Changing a nanobody against a CHCH domain protein

The target was a CHCH domain-containing protein from Scenedesmaceae, possibly just one domain of it: MPPQQNAAGTNSDRYMRAFASSLAACSAQAQAYGKCLSDRLPEVEKGCCQREFQSLKQCFVKEFKARKRG

The starting binder was a nanobody: EVQLVESGGGLVQPGGSLRLSCAASGVIFGPIAVGWFRQAPGKGREFVATHLAIGSISRTNYADSVKGRFTISRDNAGNSVYLQMNSLRAEDTAVYYCLFDTLEGLLRGEEFFYWGQGTQVTVSS

Modelled complex:
Amino acid sequence: MPPQQNAAGTNSDRYMRAFASSLAACSAQAQAYGKCLSDRLPEVEKGCCQREFQSLKQCFVKEFKARKRG
Amino acid sequence: EVQLVESGGGLVQPGGSLRLSCAASGVIFGPIAVGWFRQAPGKGREFVATHLAIGSISRTNYADSVKGRFTISRDNAGNSVYLQMNSLRAEDTAVYYCLFDTLEGLLRGEEFFYWGQGTQVTVSS
């Protein structure tokens, strides 16, 4: 069923696919952010993983910008 | 805007059960962390349960005081989170808050943590 839903992804879904593929391209940074959040439980708050978030953001912005172009 | 609305609180006898719900609206990209925290009168906010899923990490955690009695879950669409509370005790009396941490912050340049307004749970005979 999921592949059929992906196959139904039209031009209207390109933005969401660009988001998802960009995040996948930044998997190392995503894992680092997730590990930081995991280590901070139960006291997770905004800013507790700022370094890891910024690293993920920098990678994501680069990859997303490239994928929107084309 | 992202909005979180808790429901399902109320008055229940010791040993009873309640199911809390937290519905999110305005979420463009699904949350990577969902959770429940609680605050009893005169106390600080206490962790209850969380589920974290990002990259290859997937973890569900419970406070020791609720393990075996409470279960966090979410629907397949990911915009609602639930807390099933069984075998309730007087010490579970508190306002329960849900938490979402979403990746929408990657587009805004800062982390996007969202807290609900709270729902009261009272366990009394």
């Amino acid at each position: 069923m999921p592949p059929q839903q992906n196959a139904a992804g039209t031009n209207s879904d390109r933005y969401m696919r660009a988001f998802a593929s960009s995040l996948a391209a930044c998997s190392a940074q995503a894992q680092a952010y997730g590990k930081c959040l995991s280590d901070r439980l139960p006291e997770v708050e905004k800013g507790c993983c700022q370094r890891e978030f910024q690293s993920l953001k920098q990678c994501f912005v680069k990859e997303f910008k490239a994928r929107k172009r084309g | 805007e992202v909005q979180l609305v808790e429901s399902g609180g109320g008055l229940v006898q010791p040993g009873g059960s309640l199911r809390l719900s937290c519905a999110a609206s305005g979420v463009i990209f699904g949350p990577i962390a969902v959770g429940w925290f609680r605050q009893a009168p005169g106390k600080g906010r206490e962790f209850v349960a969380t589920h974290l899923a990002i990259g290859s990490i997937s973890r569900t955690n419970y406070a020791d005081s609720v393990k075996g009695r409470f279960t966090i879950s979410r629907d397949n669409a990911g915009n609602s989170v639930y807390l099933q509370m069984n075998s309730l005790r007087a010490e579970d009396t508190a306002v329960y808050y849900c938490l979402f941490d979403t990746l929408e912050g990657l587009l805004r340049g800062e982390e996007f943590f969202y807290w609900g307004q709270g729902t009261q749970v009272t366990v009394s005979s």

The site was largely helical. It included target residues F19 and L23, a stretch from S27 to D39, and another from F53 to F64, along with loop residues between L41 and G47. Numbering is sequential along each chain, with no antibody scheme, and CDR1, CDR2 and CDR3 are the nanobody's binding loops. All structures and binding outcomes here were computed, with no measurements behind them.

In each round, a script made changes to the best design so far. The starting design could not be placed reliably on the target.

In round 1, I54V, D101V and E104Q made the nanobody a roughly equivalent binder to the start, by prediction. These changes shortened a CDR2 side chain and removed two negative charges from CDR3. The pose remained uncertain, leaving no contacts to interpret, and the starting design was kept.

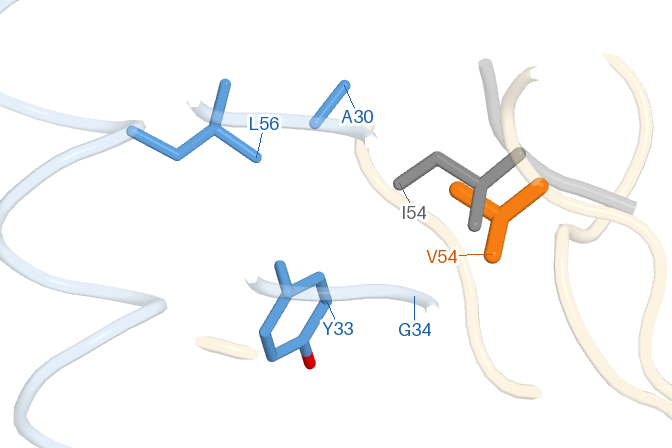
I54V is shown with target A30, Y33, G34 and L56, with the old side chain gray, the new one orange and the target residues blue. In every panel, a dashed line is a polar contact in that particular model; the description keeps to bonds found in a majority of the models.

The I54K and L106D variant of round 2 was a weaker predicted binder than the start. Both changes replaced hydrophobic side chains with charged ones, which are costly to bury. That may have mattered, although neither design had a dependable pose to show it.

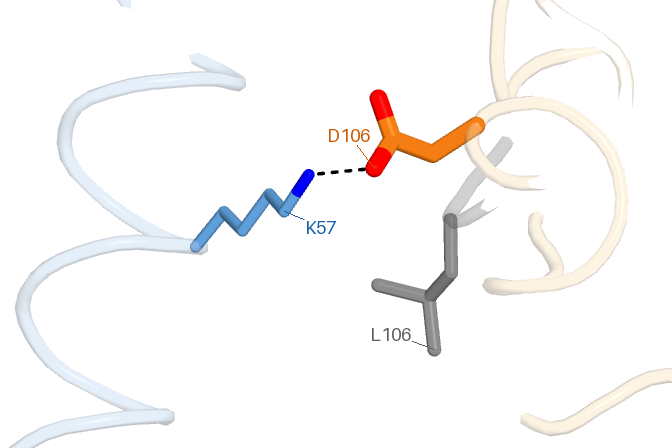
L106D is shown with target K57.

With I28L, F29W and L106K in round 3, the binder was predicted to hold the target less firmly. The CDR1 changes kept their hydrophobic character, while position 106 again took a charge, this time positive. Losses with either sign suggested a preference for leucine there, but the accompanying changes and unsettled poses left that open.

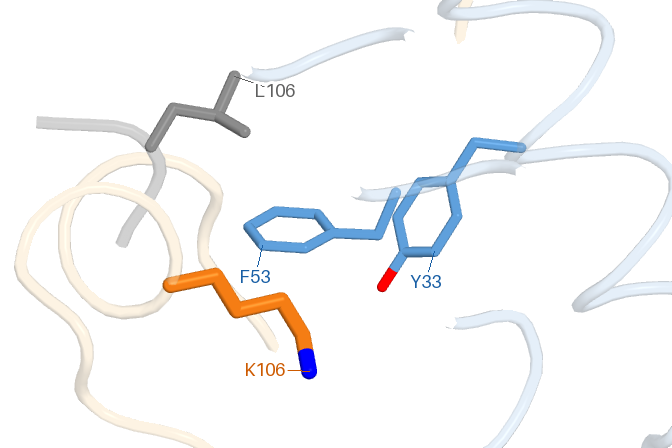
L106K is shown with target Y33 and F53.

Round 4 brought G30S, A33L, I54V and L107P, and the variant's predicted grip was far tighter than before. A well-defined pose emerged. Binder L33 lay against target L41, binder V54 against target A30 and G34, and binder P107 among target F19, F60 and F64. Binder S30 made no consistent contact.

Proline offers aromatic rings a compact nonpolar surface and restricts its own backbone, so it may have both filled this patch and steadied CDR3. Leucine reaches farther than alanine, and valine plausibly suited the shallow surface left by the target's alanine and glycine. No change could be credited alone, and I54V had already appeared in a neutral round. All four were carried forward in the best design so far.

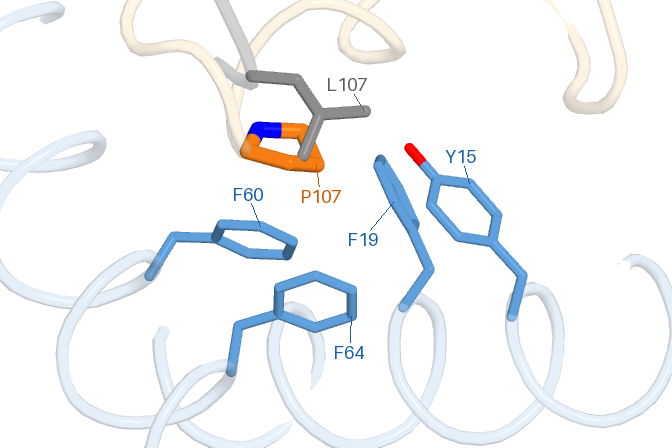
L107P is shown with target Y15, F19, F60 and F64.

In round 5, E104R, G109S and F113L made the nanobody a far poorer predicted binder than the best design so far, and its pose became uncertain. Binder F113 had rested on the target loop at V44, E45 and K46. Binder E104 had only grazed target F19, as G109 had target F53 and K57. Losing the broad ring at 113 was a plausible cause, though the charge reversal or the loss of glycine's flexibility could also have disturbed CDR3.

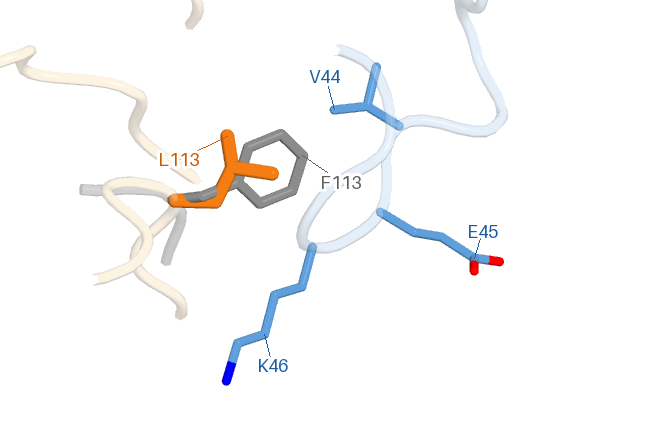
F113L is shown with target V44, E45 and K46.

The L52F, R59P and E111G variant of round 6 was computed to be a much weaker binder than the best design so far, with no reliable placement. Binder L52 had sat against target L37 and S38, and binder R59 had hydrogen-bonded to that serine. Binder E111 had hydrogen-bonded to target Y33 and the backbone of G47 while lying against K46 and F53. Neither proline nor glycine can supply those side-chain bonds, and proline may also have distorted the end of CDR2.

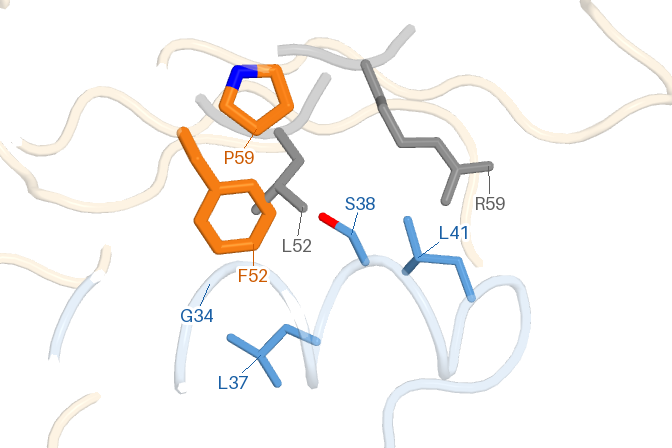
L52F and R59P are shown with target G34, L37, S38 and L41.

With D101L, L106K and F113K in round 7, the binder was expected to hold the target far less firmly. The defined pose was lost. Binder D101 had touched and hydrogen-bonded to target Y33, while binder L106 had nestled among target F53, L56, K57 and F60. Lysines at 106 and 113 would put positive charges into packed positions near target K57 and K46, which probably suited neither.

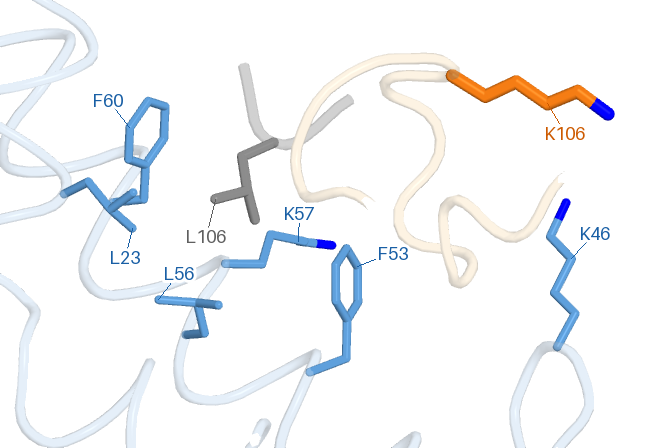
L106K is shown with target L23, K46, F53, L56, K57 and F60.

In round 8, the I32M and S56R variant's modelled grip was looser than before. Methionine at 32 met target Y33 as isoleucine had, but arginine at 56 gave up serine's hydrogen bond to target Q31 and found no lasting partner. A short polar residue seemed the better fit there. New contacts from binder F37 and F47 to target L41, and from binder E111 to target Y33, apparently did not compensate.

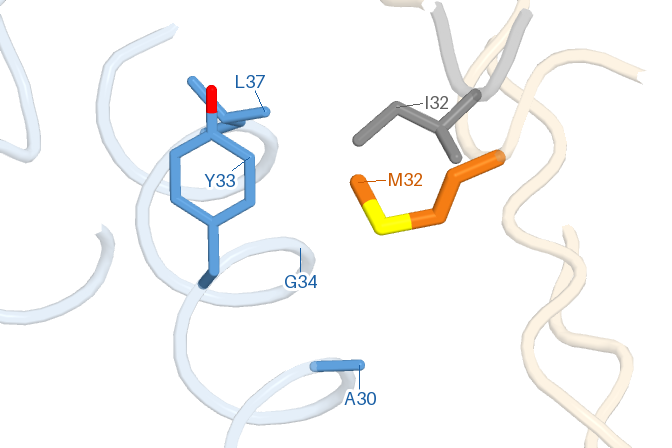
I32M is shown with target A30, Y33, G34 and L37.

In round 9, L33M, L52F, G55S and G109L made the nanobody a far poorer predicted binder than the best design so far. It no longer settled into a clear pose. The two binder leucines had covered target L37, S38 and L41, while the glycines had skimmed target Q31, F53 and K57. Longer or bulkier side chains may have crowded the interface, and L52F had now featured in two large losses.

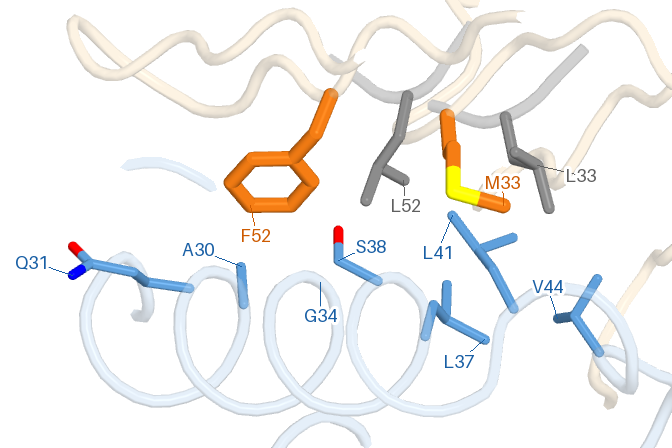
L52F and L33M are shown with target residues including G34, L37, S38 and L41.

The L52R, D101K and L103A variant of round 10 was a much weaker predicted binder than the best design so far, also without a trustworthy pose. It put long, positive side chains where binder L52 had met target L37 and S38 and binder D101 had met target Y33. Alanine also removed most of the side chain with which binder L103 had covered target L23 and Y33. Any of these could have undermined the packing.

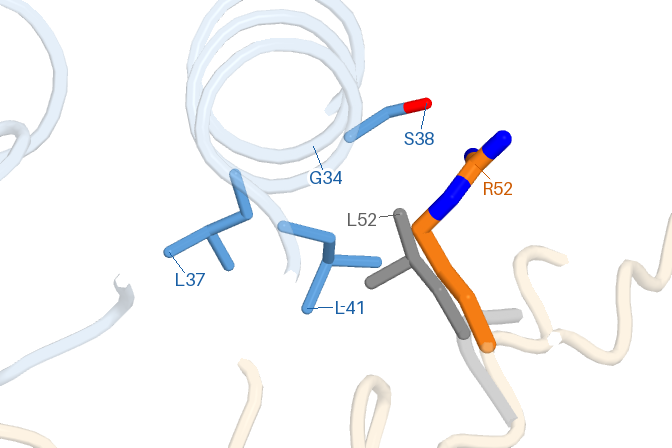
L52R is shown with target G34, L37, S38 and L41.

With I32Y and L103G in round 11, the modelled binder held the target far less firmly. Both original side chains had pressed against target Y33. Now the pose shifted, with binder Y32 lying on target L23 and binder G103 only brushing target F19. Binder D101 lost its hold on target Y33, and binder F47 moved from target P42 to S38. Adding bulk at one position and removing it at the other seemed to have undone the fit around the target's tyrosine.

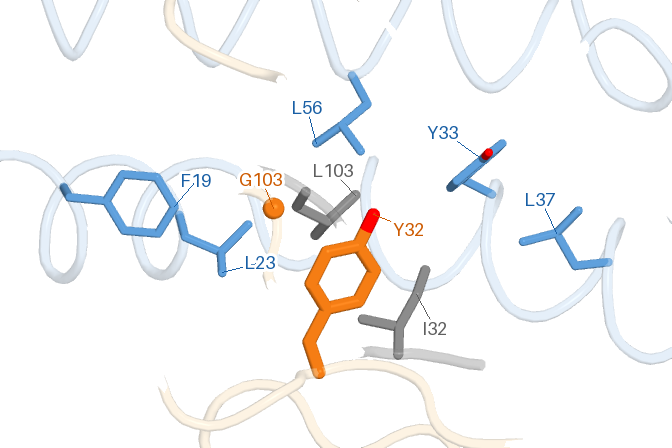
I32Y and L103G are shown with target F19, L23, Y33, L37 and L56.

In round 12, the I57Q, L106V and E110L variant's predicted grip was much looser than before. Binder position 57 traded packing against target Q31 and G34 for a hydrogen bond to Q31. Binder V106 kept leucine's neighbours, but the adjacent P107 lost target F64, and position 110 still only grazed target F53. The shorter valine may have filled the same space less well, and a new hydrogen bond need not repay lost nonpolar packing.

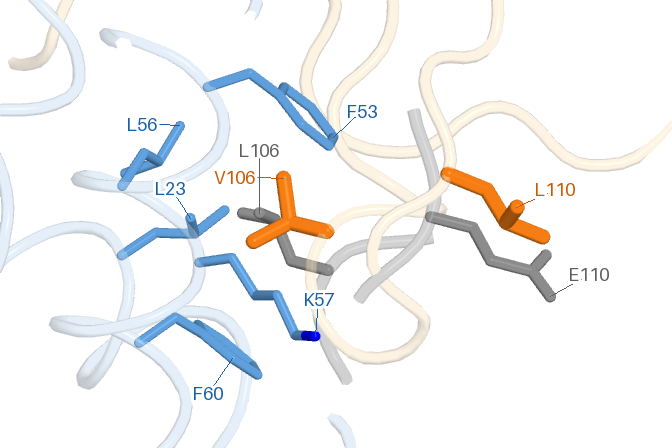
L106V and E110L are shown with target L23, F53, L56, K57 and F60.

In round 13, L52Y and I57Q made the nanobody a far poorer binder than the best design so far, as computed. Binder Y52 touched target G34 and S38 but lost L37, while Q57 hardly reached target Q31 and no longer covered G34. Binder E111 gained packing against target Y33. Every variant with an aromatic residue at 52 or glutamine at 57 had fared badly, suggesting that this helix preferred aliphatic partners, though neither change was tested alone.

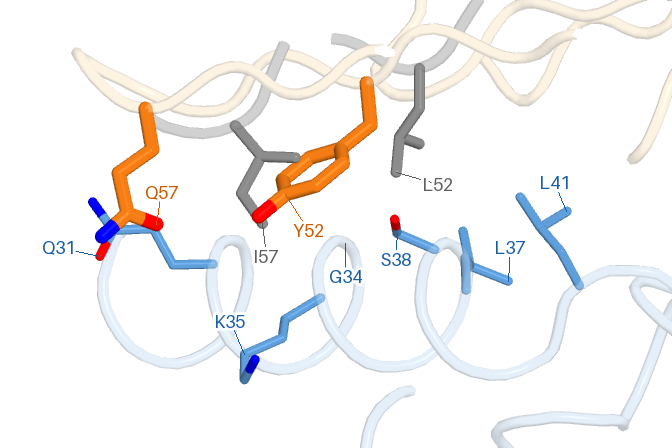
L52Y and I57Q are shown with target Q31, G34, K35, L37, S38 and L41.

The G55L, D101V and F112Y variant of round 14 was a stronger predicted binder than the best design so far. Binder L55 reached target S27, where glycine had only skimmed Q31. Binder V101 exchanged aspartate's contacts with target Y33, including the hydrogen bond, for packing against L37. Position 112 had no persistent contact before or after.

The framework also joined in, with binder F37 meeting target V44, binder F47 meeting target L41, and binder N61 hydrogen-bonding to target S38. Removing a charge beside hydrophobic residues may have let the binder sit closer, although D101V had brought no evident gain amid the different residues of round 1. All three changes were carried forward.

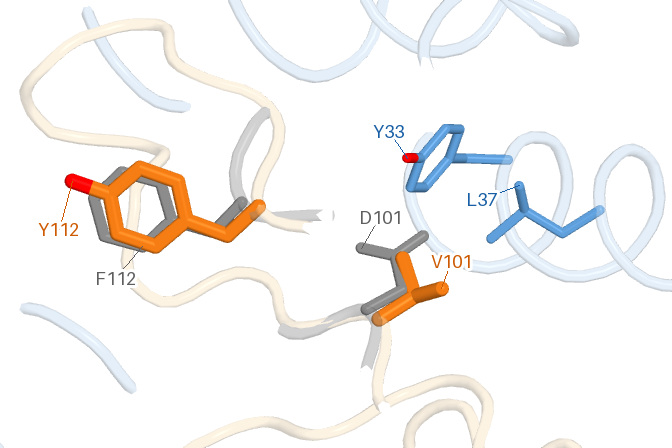
D101V and F112Y are shown with target Y33 and L37.

With P107M and E110D in round 15, the binder was predicted to hold the target less firmly. Methionine kept target F60 and F64 and added V61, but lost F19. Aspartate at 110 remained marginal to target F53, and binder L55 picked up target L23. The loss was consistent with a benefit from proline's rigidity or its fit against target F19.

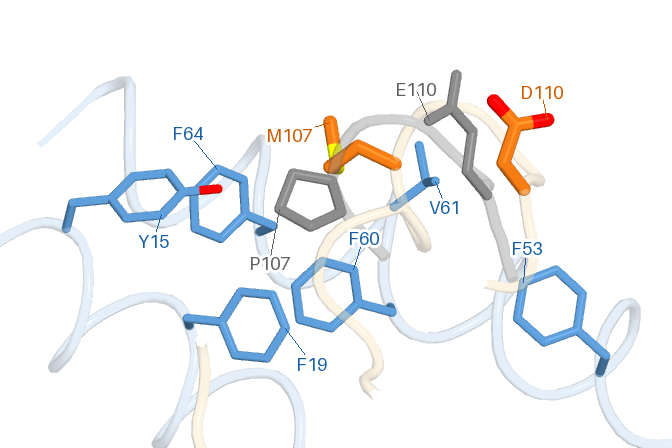
P107M and E110D are shown with target Y15, F19, F53, F60, V61 and F64.

In round 16, the S30D and G109L variant's computed grip was far looser than before. Binder S30 had by now come to rest on target F19, whereas aspartate only brushed target M1. Binder L109 reached target F19, L56 and F60, replacing glycine's faint contacts with F53 and K57. Nearby packing rearranged: binder L106 gained target Y15 and F64, and binder L103 exchanged target L23 for F53. Binder F37 and V54 lost target V44 and Q31, respectively. The extra leucine may have displaced its neighbours, or the new charge may have been unwelcome beside an aromatic ring.

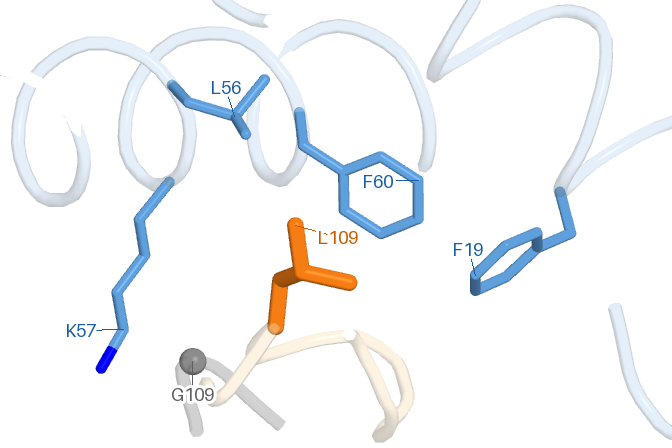
G109L is shown with target F19, L56, K57 and F60.

In round 17, P31V and L55G made the nanobody a better predicted binder than the best design so far, and both were kept. Neither proline nor valine at 31 contacted the target consistently, and the restored glycine at 55 traded packing on target S27 for a light touch on S27 and Q31. The contacts did not explain the gain, but leucine at 55 was evidently dispensable in this setting.

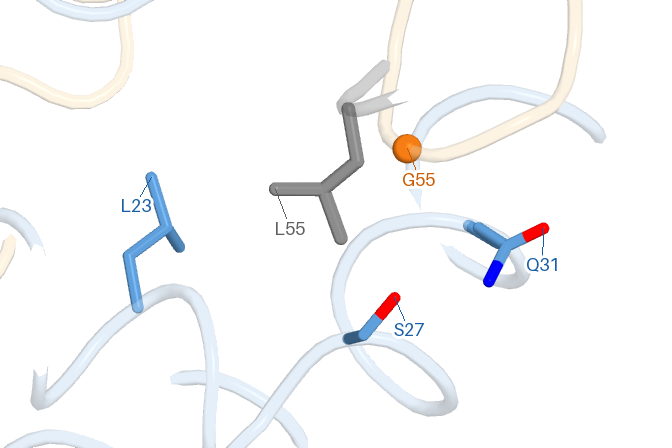
L55G is shown with target L23, S27 and Q31.

The round 17 design was the best overall: EVQLVESGGGLVQPGGSLRLSCAASGVIFSVILVGWFRQAPGKGREFVATHLAVGSISRTNYADSVKGRFTISRDNAGNSVYLQMNSLRAEDTAVYYCLFVTLEGLPRGEEYFYWGQGTQVTVSS

It carried G30S, P31V, A33L, I54V, D101V, L107P and F112Y. It had a confidently modelled interface and was predicted to bind far better than the start.

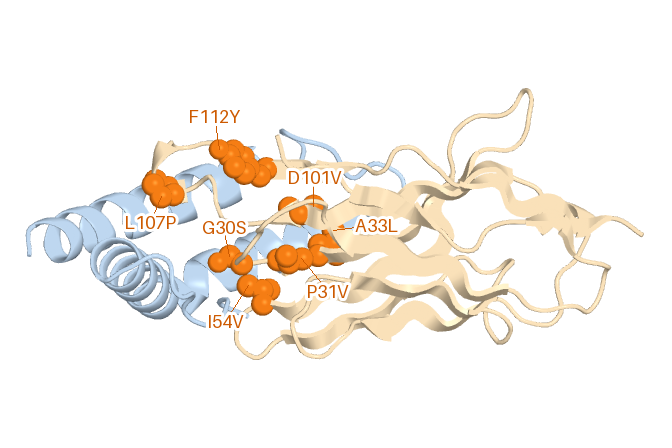
The final complex is shown with the target pale blue, the binder pale orange and the side chains that differ from the start as orange spheres.

Since changes always came in groups, preferences at single positions remained inferences. The predictions favored a hydrophobic CDR3, with leucines at binder 103 and 106 and proline at 107 covering target F19, L23, Y33, F53, L56, F60 and F64. Binder F29, S30 and I32 supported them from CDR1. Glutamate at binder 111 supplied hydrogen bonds to target Y33 and the G47 backbone, while phenylalanines at binder 37, 47 and 113 covered the target loop between L41 and K46.

Along the target helix from A30 to D39, the predictions favored moderately sized aliphatic residues at binder 52, 54 and 57. Polar partners flanked them: binder S56 bonded to target Q31, binder R59 and N61 bonded to target S38, and R59 also formed a salt bridge with target D39. The predictions ran against variants with charges at binder 30, 52, 54, 56, 106 or 113, aromatic rings at 32 or 52, smaller side chains at 103, 106, 111 or 113, or a replacement for the glycine at 109.